# Design review: a nanobody against a peptidase C39 domain-containing protein

Target, peptidase C39 domain-containing protein: MWIKYNANPVANRVEDCAIRAVAVALDISWEYAFDLIAKNAKEMGNVMHSNAVFGSVLRQHGFKRFIVPNSCPDCYSLIDFCMDNPEGVYVVGLDSHVVAVIDGNYIDTWDSGNEIPIYYWKEIENGI

Starting nanobody, numbered sequentially along the chain: EVQLVESGGGLVQPGGSLRLSCAASGFSISSLKSIGWVRRAPGKGEELVARISLEDGSTSYADSVKGRFTISADISKNTAYLQMNSLRVEDTAVYYCAKVYGVGFLYPGYFDYWGQGTLVTVSS

All structures and outcomes described here were computed, and none rests on a binding measurement.

## 1. D56F

Binder D56, in CDR2, lay against target I28 and Y32 and hydrogen-bonded to the backbone and side chain of target S29. With phenylalanine in its place, the variant ranked far lower than the start, which remained the working design. No reliable binding mode emerged. A phenyl ring cannot reproduce the aspartate's hydrogen bonds, and their loss probably accounted for much of the drop.

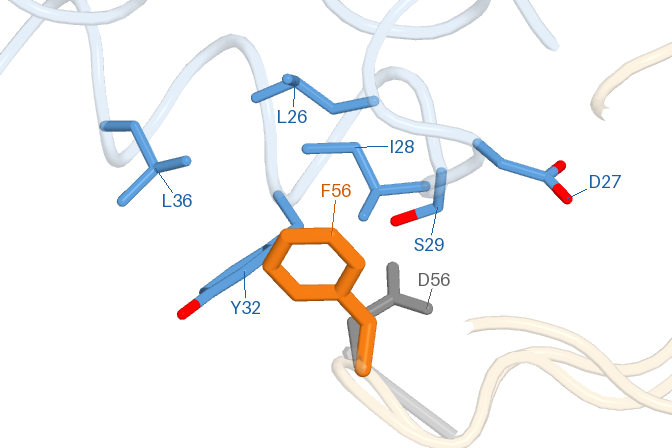
D56F overlaid on the earlier design's pose near target I28, S29 and Y32, with the old side chain gray, the new one orange and target residues blue. The close-ups each come from a single predicted structure, whose polar contacts are dashed; a bond that most other predictions lack is treated as absent in the text.

## 2. Y107E

Glutamate replaced the CDR3 tyrosine that rested on target I3 and N105. This edit was predicted to destabilize the complex severely and was dropped. The nanobody could not be placed with confidence, but a charged carboxylate would plausibly be a poor substitute for a ring covering the nonpolar side chain of target I3.

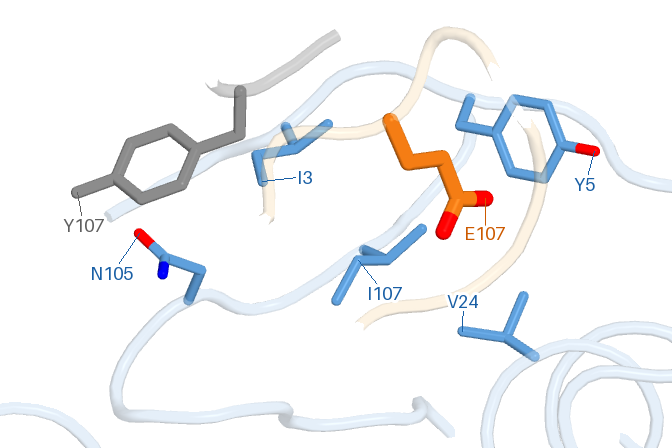
Y107E overlaid on the earlier design's pose, with target I3, Y5 and N105.

## 3. R51Y

Binder R51, in CDR2, formed a salt bridge with target D27. Changing it to tyrosine gave a variant predicted to bind much more weakly, so arginine stayed. The bound arrangement was uncertain. The likeliest cause was the loss of the charged guanidinium group that had paired with the target's carboxylate.

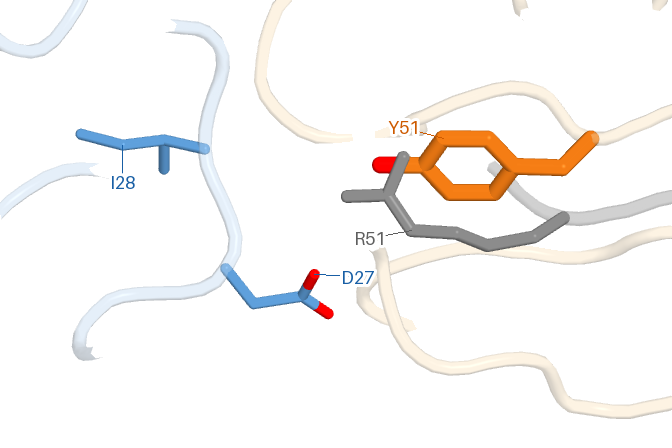
R51Y beside target D27 and I28.

## 4. L106F

This step put phenylalanine in place of a CDR3 leucine that touched target I3 and Y5. The ranking was about the same, and the working design kept leucine. Binder F106 touched target Y5 but not I3, and binder V103 lost its contact with target I107. The larger ring may have made up for these losses, or the contacts may have contributed little.

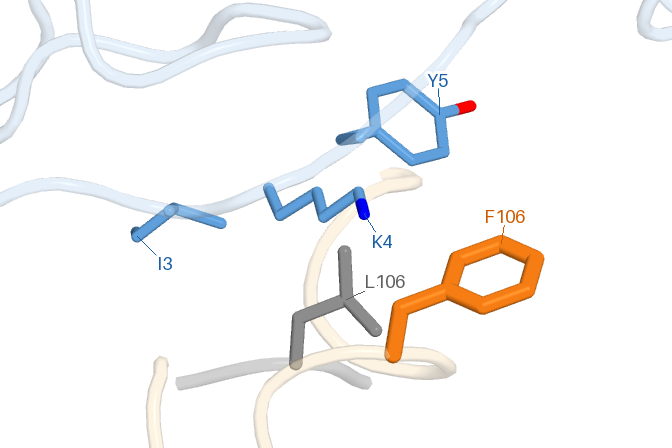
L106F with target I3, K4 and Y5.

## 5. Y101N

Binder Y101, a CDR3 residue lying against target I102, became asparagine. The variant ranked lower and was set aside. It yielded no dependable structure of the complex, though a short polar amide would be expected to cover an isoleucine less well than an aromatic ring does.

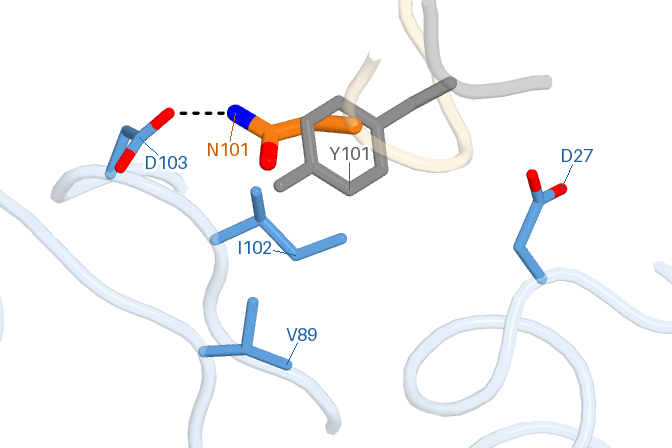
Y101N near target D27, V89 and I102.

## 6. S34G

In CDR1, binder S34 hydrogen-bonded to target D27, and the edit to glycine removed its side chain. Predicted binding was far weaker, and serine was retained. With no trustworthy pose to inspect, the reason could only be inferred: target D27 would have lost a hydroxyl partner, and glycine may also have loosened the binder's backbone.

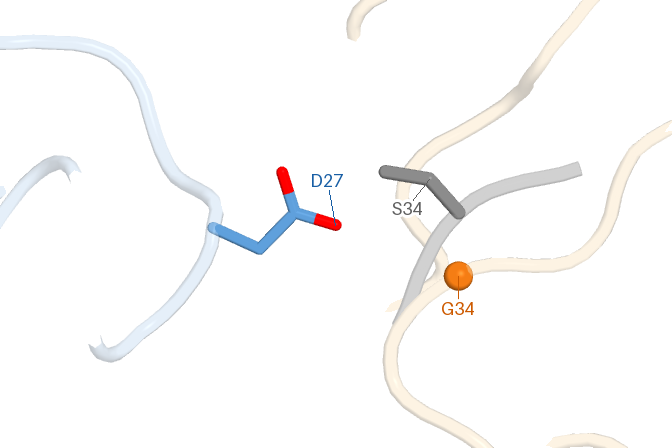
S34G next to target D27.

## 7. D56Y

Tyrosine was tried at binder position 56, where aspartate hydrogen-bonded to target S29 and contacted I28 and Y32. The result ranked far below the working design and was not kept. Its placement on the target was unresolved. Tyrosine can form hydrogen bonds, but its hydroxyl sits at the far end of a bulky ring, probably out of position for target S29.

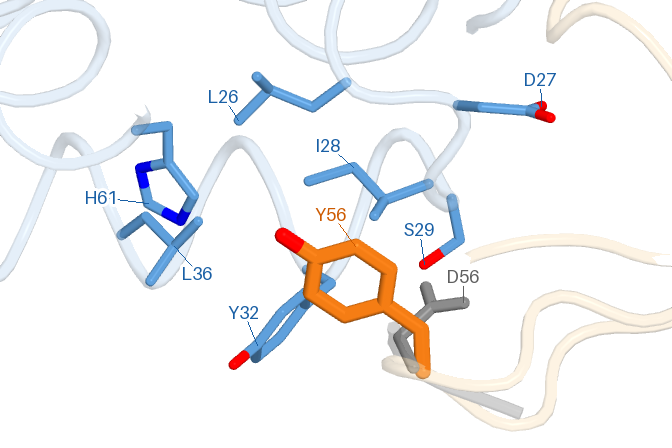
D56Y overlaid on the earlier design's pose, among target I28, S29, Y32 and H61.

## 8. Y110F

This edit removed the hydroxyl from binder Y110, a CDR3 residue that leaned on target D103. The variant ranked far higher and became the working design.

Binder F110 now sat against target I3, I102 and N105. Elsewhere, binder Y107 gained a hydrogen bond to the backbone of target K4, while binder V103 lost contact with target I107 and binder L106 with target I3. Without a hydroxyl needing water or a polar partner, the ring could probably settle into this largely nonpolar patch. The accompanying shifts in CDR3 may also have contributed.

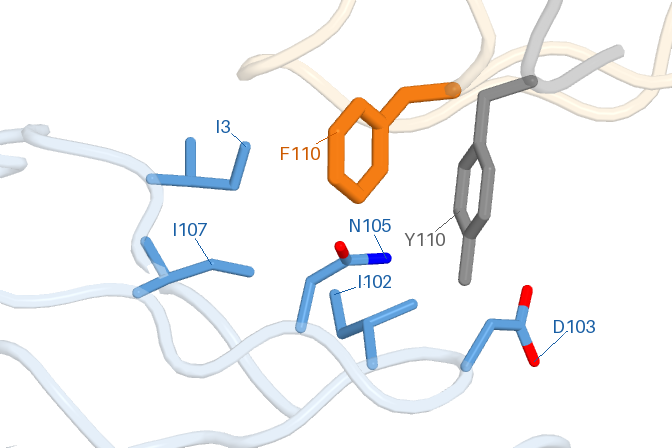
Y110F with target I3, I102, D103 and N105.

## 9. D56V

With F110 in place, valine replaced binder D56, the partner of target I28, S29 and Y32. The complex was predicted to be strongly destabilized, and aspartate stayed.

Binder V56 touched only target Y32, and the hydrogen bonds to S29 were gone. Binder S53 also lost its hydrogen bond to the backbone of target D27, and binder E55 its contact with target I28. Since valine is close to aspartate in size, bulk alone seemed unlikely to explain the results at this position. More probably, the bonds to target S29 held this stretch of CDR2 in place.

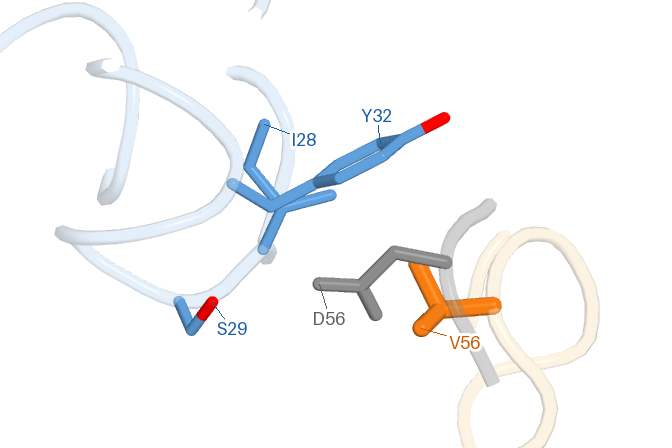
D56V beside target I28, S29 and Y32.

## 10. R51K

In the working design, binder R51 made a salt bridge with target D27 and also hydrogen-bonded to its backbone. Lysine, which carries the same charge, was substituted. The variant ranked far lower and was discarded. No convincing pose was obtained, but the result suggested that charge alone was insufficient. Arginine's longer reach and flat guanidinium group may be needed to engage side chain and backbone together.

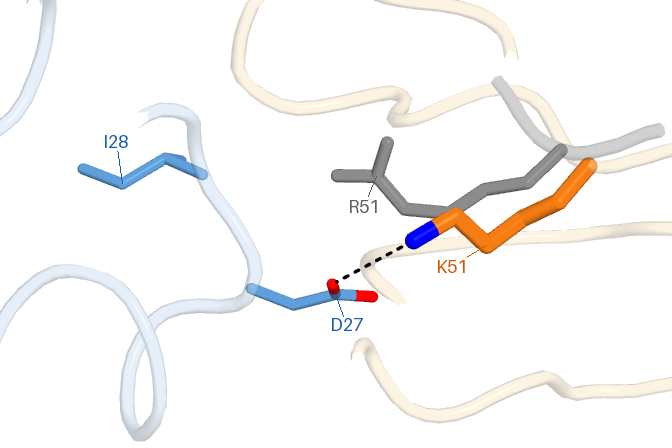
R51K near target D27 and I28.

## 11. Y101V

Valine took the place of binder Y101, which at this stage contacted target D27 and I102. The nanobody was predicted to bind much more weakly, so tyrosine remained. Binder V101 still touched target D27 but no longer reached I102, and a new hydrogen bond from binder K33 to the backbone of target A25 did not offset the change. Polar asparagine and nonpolar valine had both fallen short, which pointed to a need for the ring's size and reach.

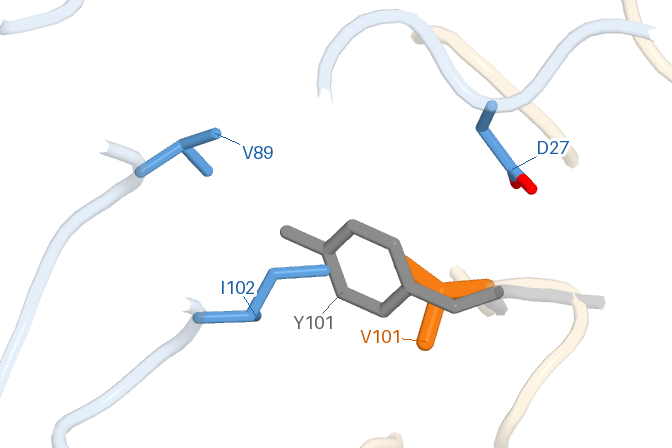
Y101V with target D27, V89 and I102.

## 12. E55I

Binder E55, in CDR2, rested against target I28 and was changed to isoleucine. The edit was predicted to stabilize the complex and was carried forward, making the working design Y110F+E55I. Binder I55 contacted target L26 as well as I28. A branched hydrocarbon probably suited these aliphatic residues better than a carboxylate, which is costly to shield from water.

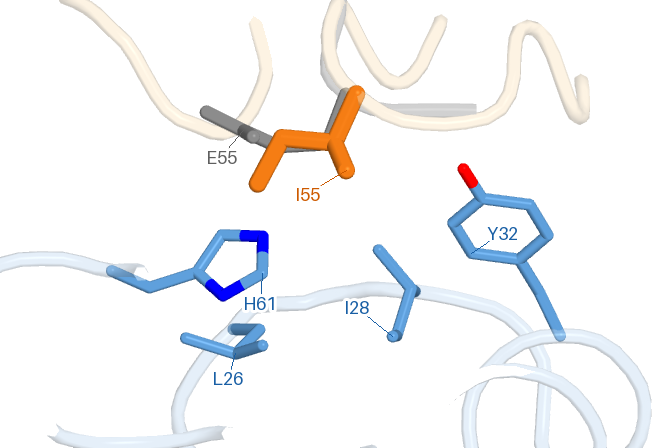
E55I among target L26, I28, Y32 and H61.

## 13. S34E

Glutamate was substituted for binder S34, whose hydroxyl hydrogen-bonded to target D27. This variant ranked far lower and went no further. Its binding mode was left in doubt, although a longer, negatively charged side chain would likely crowd and repel the target aspartate. Together with the glycine result, this suggested that the position called for a small hydrogen-bond donor.

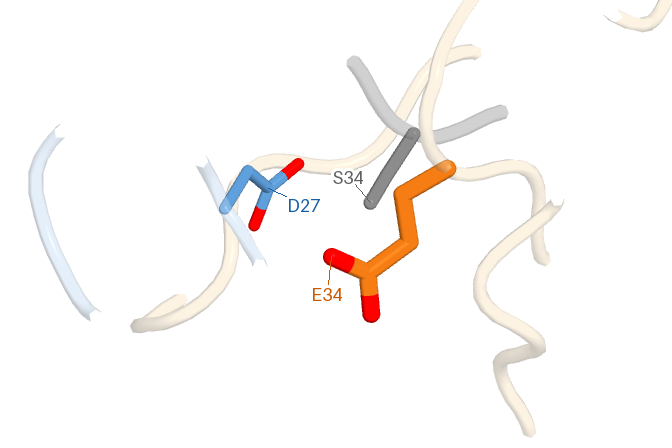
S34E beside target D27.

## 14. R51L

This step exchanged binder R51, with its salt bridge and backbone hydrogen bond to target D27, for leucine. Much weaker binding was predicted, and the working design was unchanged. The variant had no well-defined position on the target. Leucine offers neither a charge nor a side-chain donor, and like tyrosine and lysine it presumably could not stand in for the guanidinium group.

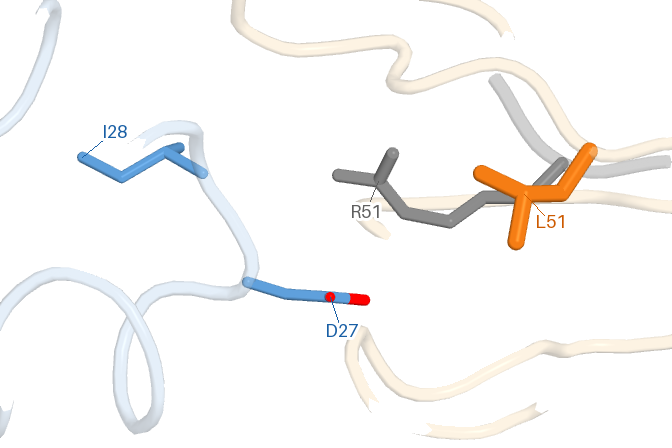
R51L with target D27 and I28.

## 15. F110Y

Binder F110, seated against target I3, I102 and N105, was returned to tyrosine, now with I55 present. The variant ranked lower, so phenylalanine was kept. Binder Y110 made no consistent contact with the target, and binder K33 lost a contact it had with target A25. The direction agreed with step 8 and supported the inference that this patch accommodated the ring better without a hydroxyl.

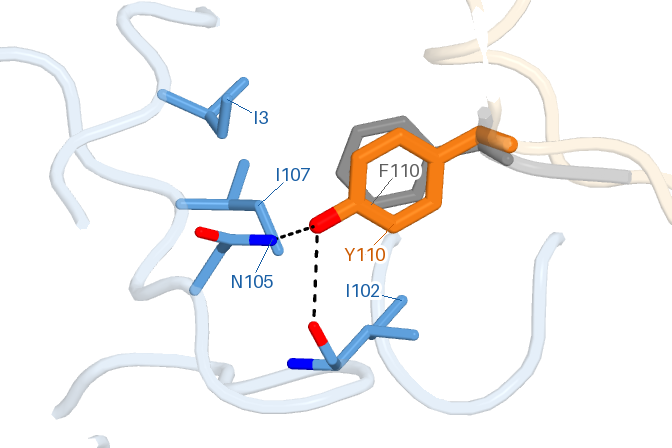
F110Y near target I3, I102 and N105.

## 16. I55L

Leucine replaced its isomer at binder position 55, where isoleucine lay against target L26 and I28. Predicted binding was essentially unchanged, and I55 stayed in the working design. Binder L55 touched the same target residues, so nonpolar character apparently mattered more here than where the side chain branched.

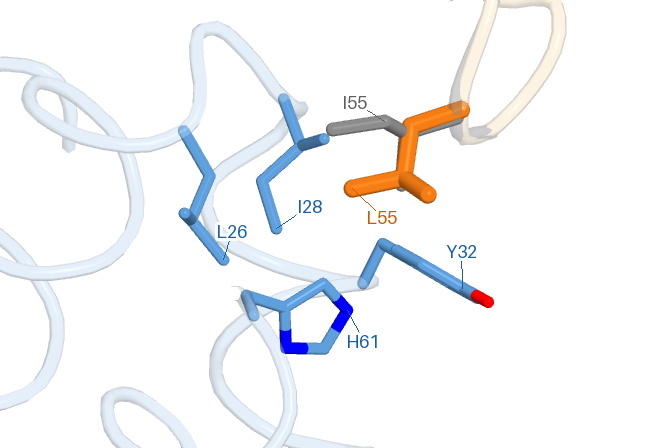
I55L among target L26, I28, Y32 and H61.

## 17. D56W

Binder D56, still hydrogen-bonded to target S29 and in contact with I28 and Y32, was changed to tryptophan. The edit was predicted to destabilize the complex greatly and was not adopted. No credible bound structure resulted. The large indole may have been hard to fit, but the explanation common to every replacement tried here was the loss of a compact acceptor for target S29.

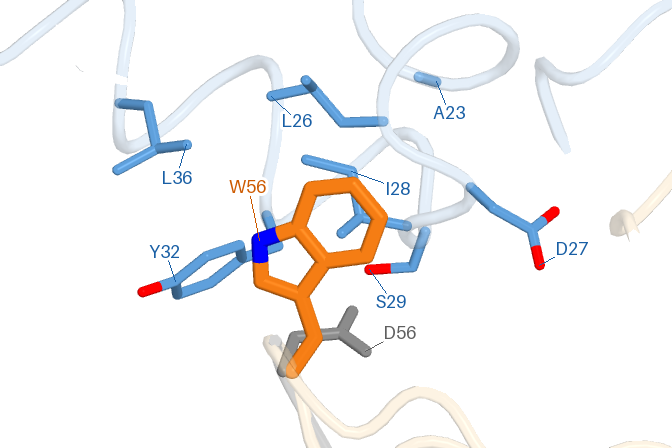
D56W overlaid on the earlier design's pose, with target L26, I28, S29 and Y32.

## 18. G102H

Binder G102, in CDR3, hydrogen-bonded to target D27 through its own backbone. With histidine at this position, the variant ranked higher and became the working design. Binder H102 preserved the backbone hydrogen bond and added a contact with target Y5. The gain probably came from placing an imidazole ring against the tyrosine, where glycine had no side chain to offer.

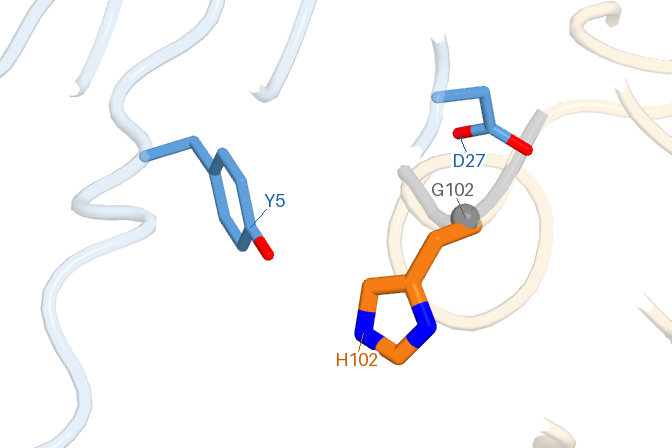
G102H with target Y5 and D27.

## The final design and what the predictions favored

The best design in the series was E55I+G102H+Y110F. It ranked far higher than the start, and its interface was predicted with confidence.

Final sequence: EVQLVESGGGLVQPGGSLRLSCAASGFSISSLKSIGWVRRAPGKGEELVARISLIDGSTSYADSVKGRFTISADISKNTAYLQMNSLRVEDTAVYYCAKVYHVGFLYPGFFDYWGQGTLVTVSS

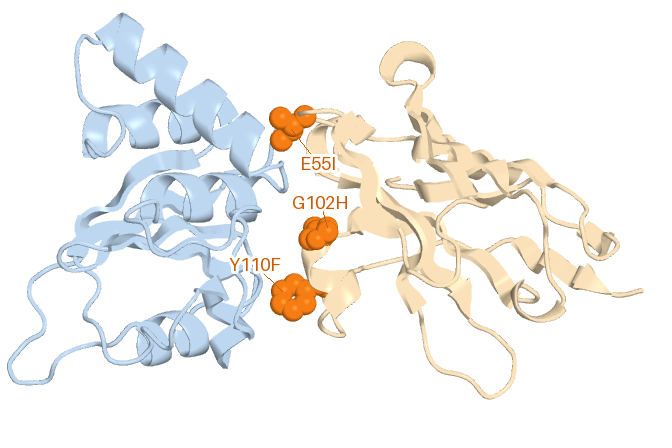
The whole final complex, with the target pale blue, the binder pale orange and the side chains changed by E55I+G102H+Y110F as orange spheres.

The predictions favored a precise set of polar partners for the target loop from D27 to S29. Target D27 was held by binder R51, S34 and the backbone of position 102, and target S29 by binder D56. Every replacement tried at binder positions 34, 51 and 56 ranked far lower, even lysine for arginine, so serine, arginine and aspartate were the side chains to preserve. Binder K33 also formed a salt bridge with target E123, but no edit tested its importance.

Around that polar core, the predictions favored nonpolar and aromatic contacts. Isoleucine and leucine served about equally at binder position 55, against target L26 and I28. Phenylalanine was preferred at binder position 110, against target I3, I102 and N105, and histidine at 102, against target Y5. The tyrosines at binder positions 101 and 107 outranked their replacements, probably because their rings covered target I102 and I3, while position 106 accepted either leucine or phenylalanine.

The binder changes to avoid, by these predictions, were aromatic or aliphatic residues at 56, loss of the guanidinium at 51, glycine or glutamate at 34, short side chains at 101, glutamate at 55 or 107, and a ring hydroxyl at 110.